Designing a VHH against a 4Fe-4S ferredoxin-type domain-containing protein

The target is a bacterial 4Fe-4S ferredoxin-type domain-containing protein, and the binder is a VHH.

Target sequence: MKRLYYDIEKCMACKTCEIACCVGHSLSKDIMKAIFEEPLSLPRIKVKEKGQKPHPMSCRHCDEPRCVMACMTGCLSKDKKTSLVLIDKNRCVGCWMCVMVCPYAAIRPDQKTKIPVRCDMCKDLDMPQCVKSCPTQAIIWCEEEELAKK

Starting binder sequence, the first template: QVQLQESGGGLVAAGGSLRLSCAASGNISIYSMYGWYRQAPGKERELVASITSDGRTPYADSVKGRFTISRDNAKNTVYLAMASLKPEDTAVYYCAALDLDYDYDYNSYYPLGFYWGQGTQVTVSS

Predicted starting complex, target first:
């Protein structure tokens, strides 16, 4: 499957990817309207800056996802067709086990909804909005084999 | 800045009990989540219990009914009470705090990463 890869050396910590992610997952798809929505759309990618060079991080849709294994209700699952980690929000009980086990700390525990917020690879859009929006092209959407090309 | 110090590990006979403690020092958000992990020889580190900022305490299936996580906010300490111990519970036990940052742009919390304790050995003899 295609995944997101990050070139830390190109990232300028502008957080455009966070805004684009919010807007792409909002009802209105318009930045001027999305900021007034209830509930507010949350970013599923985060530029992490603490103690290191800034870098974006989002759910990596792991082949052996610890979050799926830890999920008490089975609301998280690995889709056999797309290889995406998917959520059935109706089954979620807000236990945050998935948040605690993610080795990338990539799952946001939304206290308002009690539903974990994480990257879905923009499955309902034409392409990942964070990739489309990054001004330095620091976020790459490709197969792992394509990164290894000479 | 945040430091976690575990205590209470040791050798115990099967069916026995132990109480692990994890003292946290430094500037820790009241919204941080805490967990106890364990790592047996040749196995990956696994989360066995956690305590959320609102007081919920989910457990791994392998320890439900035998282990109890709790916290004392006045002492800034997290505990793991382990009862009915089995040889399979033999592992190094780690306390972890999930550092949550408040994201003012979105009025929401985001996990940045973990602070880890040094680990304490628990050995359950048959």
């Amino acid at each position: 499957m295609k995944r997101l890869y990050y070139d830390i050396e190109k990232c300028m910590a502008c957080k455009t990817c966070e805004i684009a992610c919010c807007v792409g997952h909002s009802l209105s798809k318009d930045i001027m309207k999305a900021i007034f929505e209830e509930p507010l759309s949350l970013p599923r990618i985060k530029v992490k800056e603490k103690g290191q060079k800034p870098h974006p991080m989002s759910c990596r849709h792991c082949d052996e996802p610890r979050c799926v294994m830890a999920c008490m209700t089975g609301c998280l699952s690995k889709d056999k067709k797309t290889s995406l980690v998917l959520i059935d929000k109706n089954r979620c009980v807000g236990c945050w086990m998935c948040v605690m086990v993610c080795p990338y700390a990539a799952i946001r525990p939304d206290q308002k909804t009690k539903i974990p917020v994480r990257c879905d690879m923009c499955k309902d859009l034409d392409m990942p909005q964070c990739v489309k929006s990054c001004p330095t092209q620091a976020i790459i959407w490709c197969e792992e084999e394509e990164l290894a090309k000479k | 800045q945040v430091q976690l110090q575990e205590s209470g590990g040791g050798l115990v006979a099967a069916g026995g009990s132990l109480r692990l403690s994890c003292a946290a020092s430094g500037n820790i958000s009241i919204y941080s989540m805490y967990g106890w992990y364990r790592q047996a020889p040749g196995k990956e580190r696994e989360l066995v219990a956690s305590i959320t900022s609102d007081g919920r305490t989910p457990y791994a299936d392998s320890v439900k009914g035998r282990f109890t996580i709790s916290r004392d906010n006045a002492k800034n300490t997290v505990y793991l009470a382990m009862a009915s111990l089995k040889p399979e519970d033999t592992a190094v036990y780690y306390c972890a705090a999930l550092d949550l940052d408040y994201d003012y742009d979105y009025n929401s919390y985001y996990p940045l990463g973990f602070y880890w304790g040094q680990g304490t050995q628990v050995t359950v003899s048959s």

Every structure and every outcome on this page is computed; none of these binders has been made or tested, so all binding effects are predictions. Numbering simply counts along each chain as shown, not by an antibody scheme.

Step 1 makes three swaps: T to L at position 52 and P to W at position 58, both in CDR2, and Y to Q at position 115, at the end of CDR3. In the template, T52 packs against the target's W96, P58 sits on the target's C95 and M97, and Y115 has no lasting contact. In the model, the trio renders the binder less sticky toward the target, so the template stays. L52 still covers W96, but W58 keeps only M97, and two salt bridges elsewhere disappear: D54 with the target's K114, and D99 with its K50. The lost charge pairs probably contribute, though the swaps can't be separated.

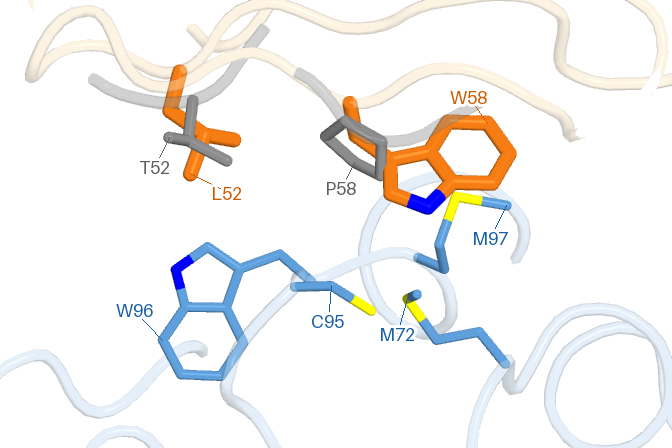
Close-up of T to L at position 52 and P to W at position 58, with old side chains gray, new ones orange and the target's M72, C95, W96 and M97 blue. Throughout, dashed lines are the polar contacts of just the one model drawn; the text goes by what most predictions agree on, which may be fewer bonds.

Step 2 works in CDR3, with L to R at position 100 and Y to F at position 106. L100 packs on the target's P109, while Y106 lies against E18, C22 and P43 of the target. Taken together, the two swaps appear to disfavor binding strongly in the prediction, and the template is kept. The model finds no placement it can trust, so there are no new contacts to read. One plausible factor is a charged R replacing a greasy L beside a proline.

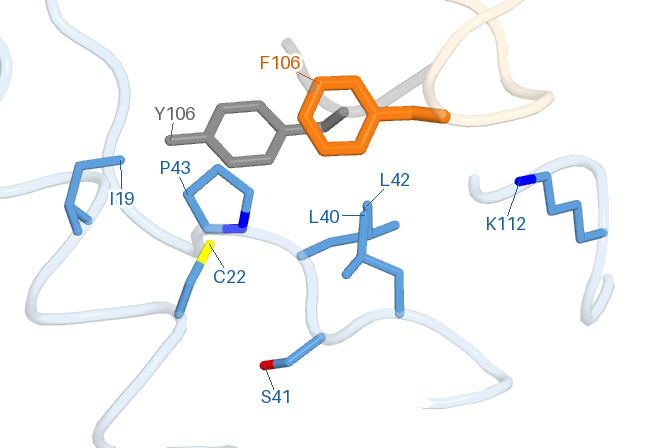
Close-up of Y to F at position 106, laid onto the earlier design's pose, near the target's I19, C22, L40, S41, L42, P43 and K112.

Step 3 pairs G to A at position 35, in CDR1, with D to Y at position 99, in CDR3. G35 only grazes the target's M100, and D99 forms a salt bridge with the target's K50. The double variant shows much reduced predicted binding to the target, and the template doesn't change. Again the binder has no dependable position on the target. The uncharged Y can't replace D99's salt bridge, but whether that or the extra bulk at position 35 matters more is unresolved.

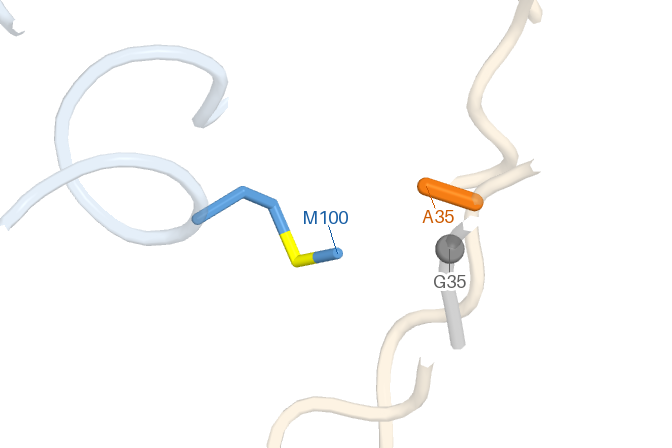
Close-up of G to A at position 35, beside the target's M100.

Step 4 swaps S to I at position 50, in CDR2, and F to M at position 114, in CDR3. S50 makes only slight contact with the target's M97 and M100; F114 packs on M100. In the model, this pair renders the binder stickier toward the target, and both swaps enter the template. I50 now packs on W96, M97 and M100, and M114 keeps its hold on M100. M33 also reaches the target's V99, and Y37 packs on M100. The D99 salt bridge with K50 is gone, yet the prediction improves. The likely reason is that a greasy side chain at position 50 suits this nonpolar patch better than a small polar one.

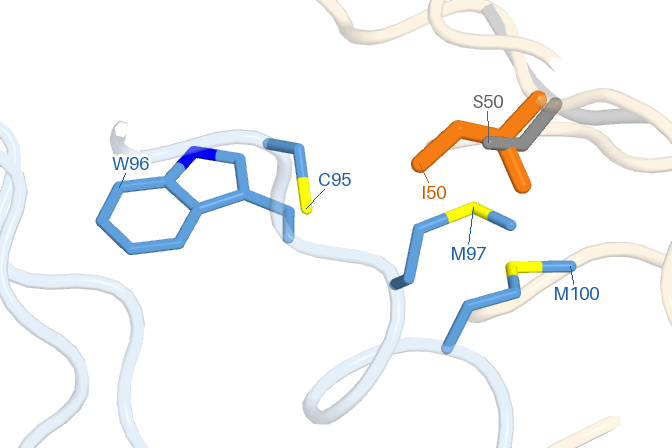
Close-up of S to I at position 50, near the target's C95, W96, M97 and M100.

Step 5 brings P to F at position 58, in CDR2, and Y to E at position 109, in CDR3. P58 rests on the target's C95 and M97, and Y109 packs on its Q111. Taken together, these swaps appear to disfavor binding by a wide margin in the prediction, so the template holds. The model can't place this variant reliably. F is much larger than P and E brings a charge, either of which could upset the fit.

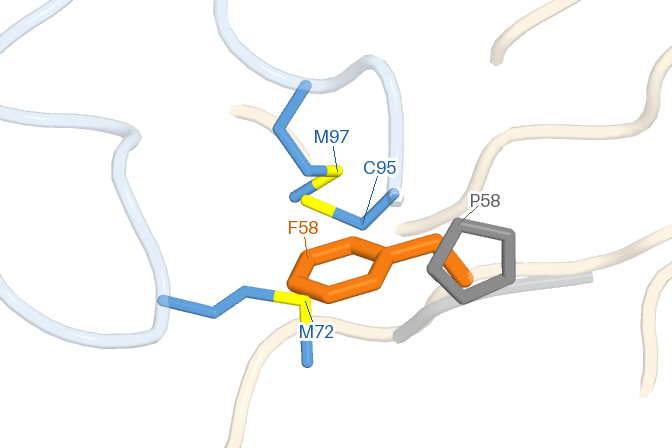
Close-up of P to F at position 58, laid onto the earlier design's pose, near the target's M72, C95 and M97.

Step 6 takes position 50 from I back to S and changes Y to E at position 110, in CDR3. I50 covers the target's W96, M97 and M100, while Y110 packs on its K46. The double variant shows much reduced predicted binding to the target, and the template keeps I50 and Y110. S50 merely brushes M97. E110 stays on K46 and gains a salt bridge with K48, and Y106 gains a hydrogen bond to E18, but M33 loses V99 and P111 loses I107. The new polar contacts apparently don't make up for the lost nonpolar packing.

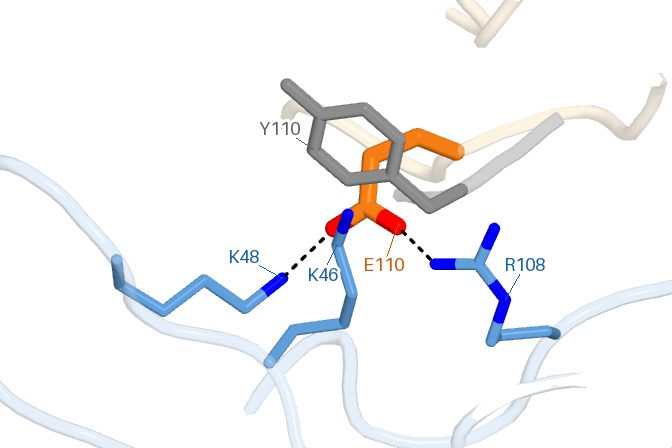
Close-up of Y to E at position 110, near the target's K46, K48 and R108.

Step 7 combines I to P at position 50, Y to F at position 106 and L to I at position 112. I50 packs on the target's W96, M97 and M100, Y106 on its C22 and P43, and L112 just skims K48 and K50. In the model, the three swaps render the binder less sticky toward the target, and the template is unchanged. P50 keeps only M100. F106 holds C22 and P43 and also touches E18 and L40, while I112 behaves like L112. L47 loses M100 and Y109 loses Q111. The reduced cover at position 50 is the likelier weakness, since F106 packs well.

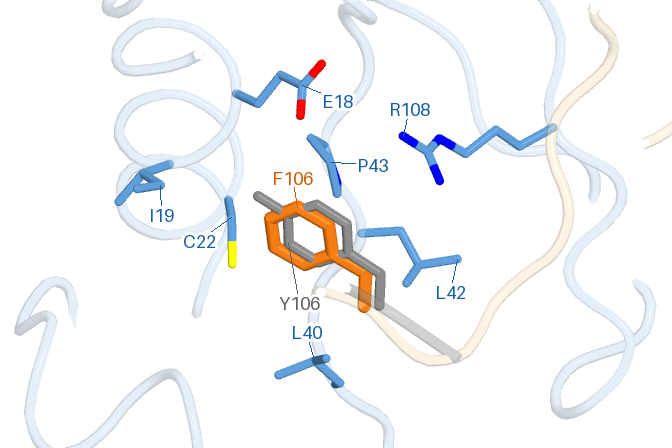
Close-up of Y to F at position 106, near the target's E18, I19, C22, L40, L42, P43 and R108.

Step 8 swaps G to R at position 35, in CDR1, and D to N at position 103, in CDR3. G35 lies lightly against the target's M100. D103 forms salt bridges with the target's K46 and R108, though it also sits near the like-charged E18. Taken together, the swaps appear to disfavor binding heavily in the prediction, and the template remains. No trustworthy arrangement comes out of the model. N can't form the salt bridges D103 makes, and R is a large, charged replacement for G; either could be to blame.

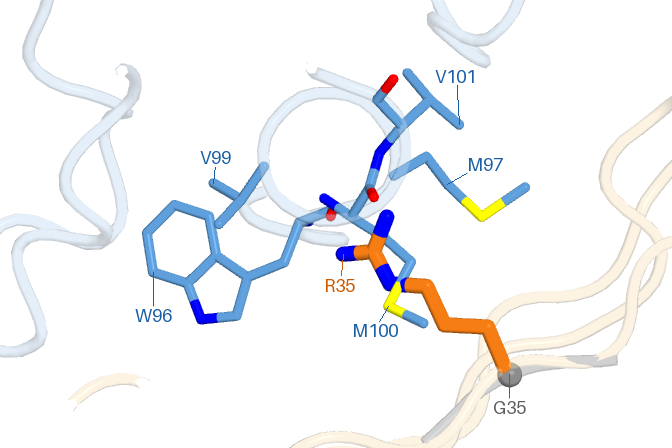
Close-up of G to R at position 35, laid onto the earlier design's pose, near the target's W96, M97, V99, M100 and V101.

Step 9 makes I to L at position 50, S to T at position 108 and Y to H at position 110. I50 packs on the target's W96, M97 and M100; S108 packs on L42 and hydrogen-bonds to R108; Y110 packs on K46. The triple variant shows much reduced predicted binding to the target, so the template stands. The binder settles in a different place: L50 meets M72, T108 makes only glancing contacts, and H110 packs on and hydrogen-bonds to R66. With the whole pose changed, the contacts don't show which swap is responsible.

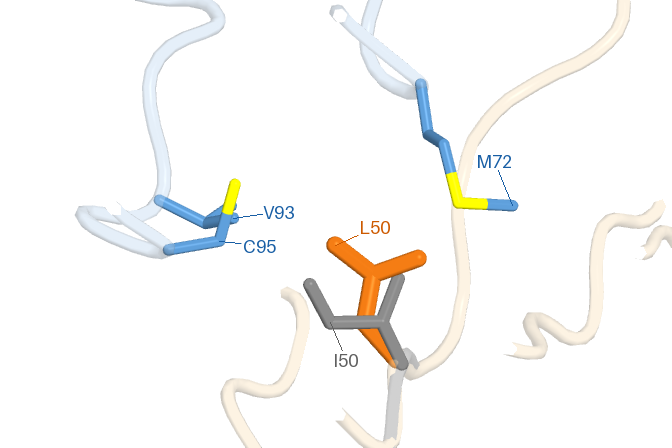
Close-up of I to L at position 50, with the old binder laid onto the new pose, near the target's M72, V93 and C95.

Step 10 puts I in place of A at position 96 and R in place of Y at position 106, both in CDR3. A96 barely meets the target's M100, and Y106 packs on its C22 and P43. In the model, the pair renders the binder far less sticky toward the target, and the template is retained. I96 does pack on M100, but R106 keeps only P43, M33 loses V99, and Y37 loses both its packing on M100 and its hydrogen bond to that residue's backbone. Perhaps the larger I96 crowds its neighbors around M100.

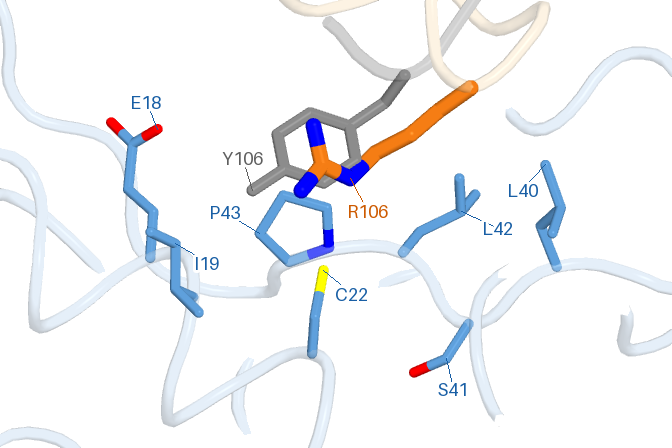
Close-up of Y to R at position 106, near the target's E18, I19, C22, L40, S41, L42 and P43.

Step 11 tests I to F at position 50, S to V at position 108 and Y to E at position 110. I50 covers the target's W96, M97 and M100, S108 packs on L42 and hydrogen-bonds to R108, and Y110 packs on K46. Taken together, the swaps appear to disfavor binding strongly in the prediction, leaving the template as it was. F50 keeps all three contacts, but the binder shifts. V108 moves to D110, E110 only brushes K46 and K48, Y37 and L47 lose M100, and L100 loses P109. V can't supply the hydrogen bond S108 made, which may be part of the cause.

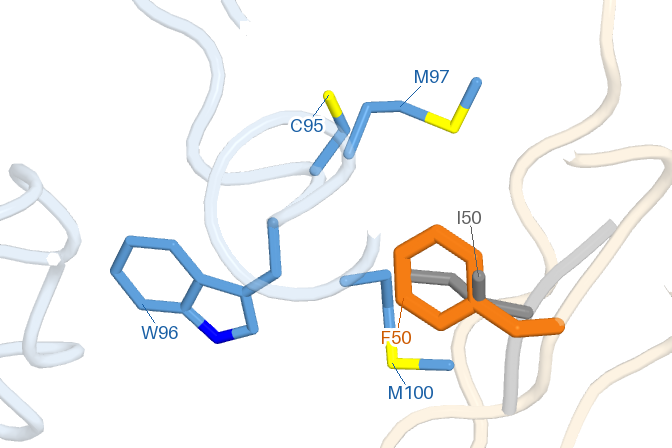
Close-up of I to F at position 50, near the target's C95, W96, M97 and M100.

Step 12 swaps Y to D at position 31, in CDR1, and L to G at position 112, in CDR3. Y31 has no lasting contact with the target, and L112 only skims its K48 and K50. The double variant shows improved predicted binding to the target, and D31 and G112 join the template. D31 still touches nothing steadily, and G112 just grazes A105. Elsewhere, P58 now also packs on M72, and D101 forms a salt bridge with K50. These gains may help, but nothing isolates either swap.

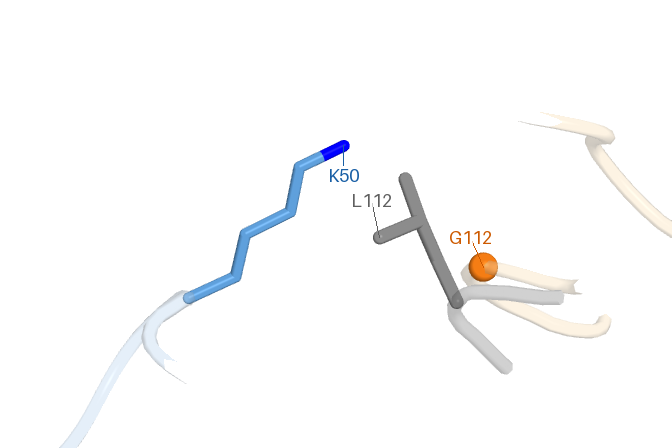
Close-up of L to G at position 112, near the target's K50.

Step 13 trims two side chains: P to G at position 58 and M to A at position 114. P58 packs on the target's M72, C95 and M97, and M114 packs on M100. In the model, the pair renders the binder far less sticky toward the target, and the template keeps P58 and M114. G58 has no steady contact and A114 barely reaches M100, while L47 loses M100 as well. A new hydrogen bond from Y106 to E18 doesn't offset this. Lost nonpolar contact is the natural explanation.

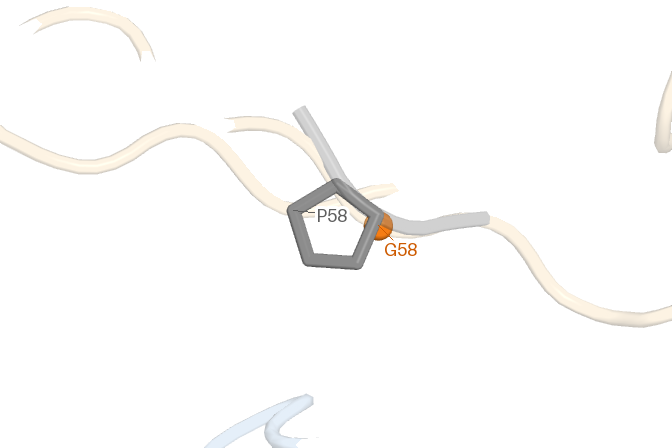
Close-up of P to G at position 58, with the old binder laid onto the new pose and no target residue near enough to be drawn.

Step 14 brings Y to F at position 34, Y to H at position 106 and Y to R at position 110. Y34 lightly touches the target's M100, Y106 packs on E18, C22 and P43, and Y110 packs on K46 and R108. Taken together, the three swaps appear to disfavor binding by a large margin in the prediction, and the template stays put. The binder lands elsewhere: F34 brushes M72, H106 packs on P103, and R110 lies against the like-charged R66. A positive side chain at position 110 is a doubtful match for a positively charged surface.

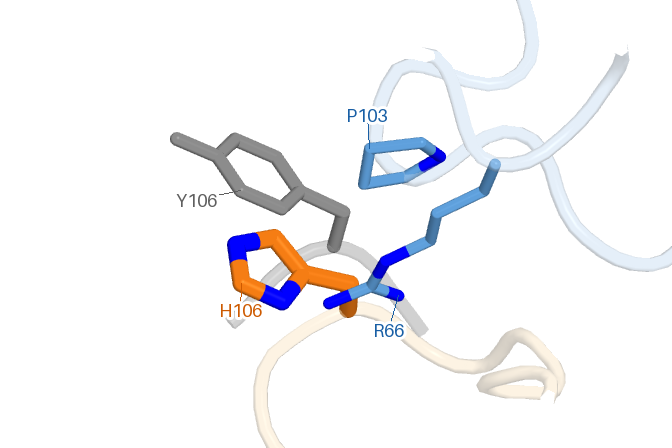
Close-up of Y to H at position 106, with the old binder laid onto the new pose, near the target's R66 and P103.

Step 15 swaps D to E at position 101 and D to N at position 103, both in CDR3. D101 forms a salt bridge with the target's K50; D103 does so with K46 and R108, while lying near E18. The double variant shows much reduced predicted binding to the target, so both aspartates remain in the template. The model gives no pose worth interpreting. E keeps the negative charge at position 101 whereas N removes it at 103, which makes the second swap the likelier problem, though not a proven one.

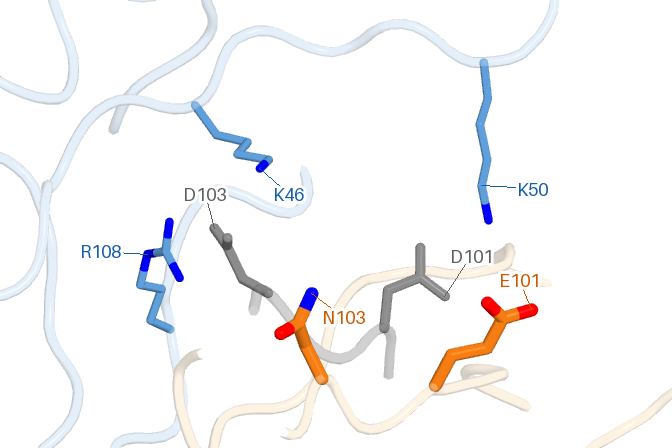
Close-up of D to E at position 101 and D to N at position 103, laid onto the earlier design's pose, near the target's K46, K50 and R108.

Step 16 pairs M to N at position 33, in CDR1, with Y to E at position 110, in CDR3. M33 packs on the target's W96, V99 and M100, and Y110 on its K46 and R108. In the model, these swaps render the binder far less sticky toward the target, and the template is not altered. The predicted placement is too uncertain to read. A polar N is probably a poor substitute for M on such a nonpolar surface.

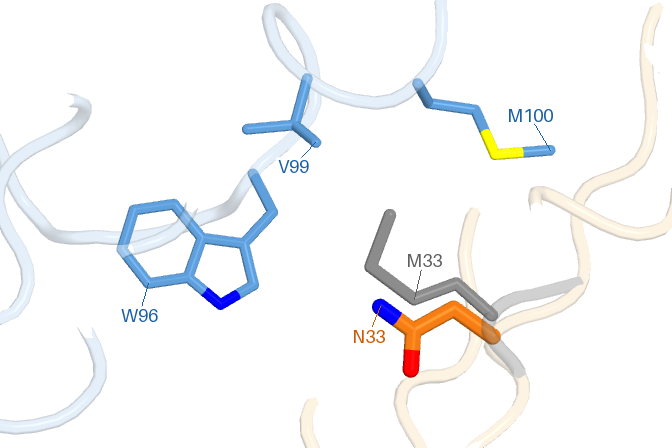
Close-up of M to N at position 33, laid onto the earlier design's pose, near the target's W96, V99 and M100.

Step 17 changes I to K at position 50 and P to Y at position 58, both in CDR2. I50 packs on the target's W96, M97 and M100, and P58 on its M72, C95 and M97. Taken together, the swaps appear to disfavor binding strongly in the prediction, and the template carries on unchanged. Y58 keeps all of P58's contacts. K50 hydrogen-bonds to the backbone of C95 and still packs on M97 and M100, but loses W96, and M33 and Y37 both lose M100. A charged K probably sits less comfortably than I in this greasy patch.

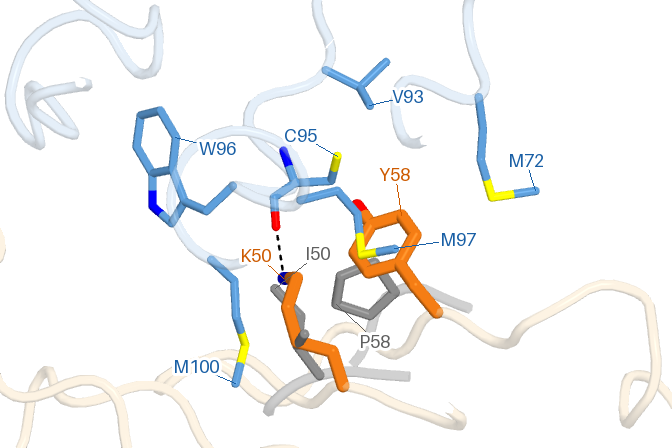
Close-up of I to K at position 50 and P to Y at position 58, near the target's M72, V93, C95, W96, M97 and M100.

Step 18 makes three swaps: I to K at position 30, in CDR1, Y to W at position 59, in CDR2, and G to D at position 113, in CDR3. I30 and G113 have no steady contact with the target, and Y59 only touches M72 and M97 in passing. The triple variant shows improved predicted binding to the target, and all three swaps are adopted. The new side chains make no more contact than the old ones did, and the D101 salt bridge with K50 is lost. The contacts don't explain the gain.

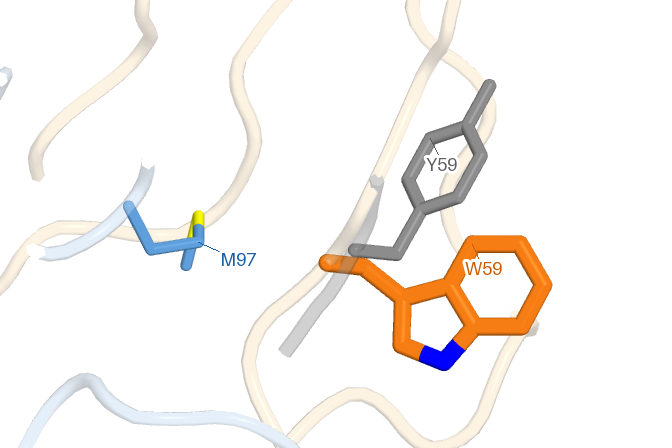
Close-up of Y to W at position 59, near the target's M97.

The best design is therefore the one from step 18, predicted to bind far better than the starting binder. It carries K30, D31, I50, W59, G112, D113 and M114.

Best binder sequence: QVQLQESGGGLVAAGGSLRLSCAASGNISKDSMYGWYRQAPGKERELVAIITSDGRTPWADSVKGRFTISRDNAKNTVYLAMASLKPEDTAVYYCAALDLDYDYDYNSYYPGDMYWGQGTQVTVSS

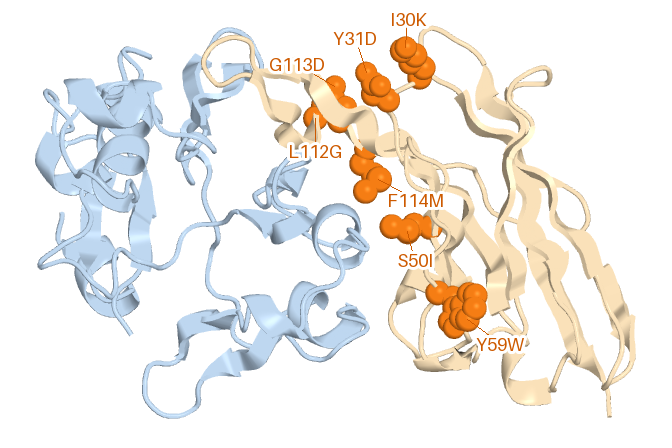
The whole final complex, with the target pale blue, the binder pale orange and the side chains that differ from the start shown as orange spheres.

What this target wants, as far as the predictions go, is a greasy center with well-placed charge around it. The center is the target's W96, M97 and M100, with M72, C95, V99 and V101 nearby. The binder meets it with M33, Y37, L47, I50, P58, L98 and M114. At position 50 the predictions favor I: S, P, L, F and K all do worse in its place, though always alongside other swaps. P58 is also best kept, since W, F, G and Y each appear in weaker variants, even though Y preserves the contacts.

Around the center, the target's K46, R108 and K114 favor negative charge at the right spots: D103 for the first two, D54 for the third. Both variants with N at position 103 fail to give a reliable pose, each with a second swap present. The salt bridges to K50 look optional, because the best design has none.

More negative charge isn't automatically better. Y110 packs on K46, K48 and R108, and every variant with E there fares far worse, even the one that gains a salt bridge; H and R do no better. At position 106 an aromatic ring suits C22 and P43. F can keep that packing, while R and H lose part or all of it. S108, with its hydrogen bond to R108, is also worth keeping.

Avoid polar or charged side chains facing the greasy center, trimming the residues that fill it, and adding bulk at G35. Most of these warnings come from combined swaps, so they are best treated as leads to test one at a time.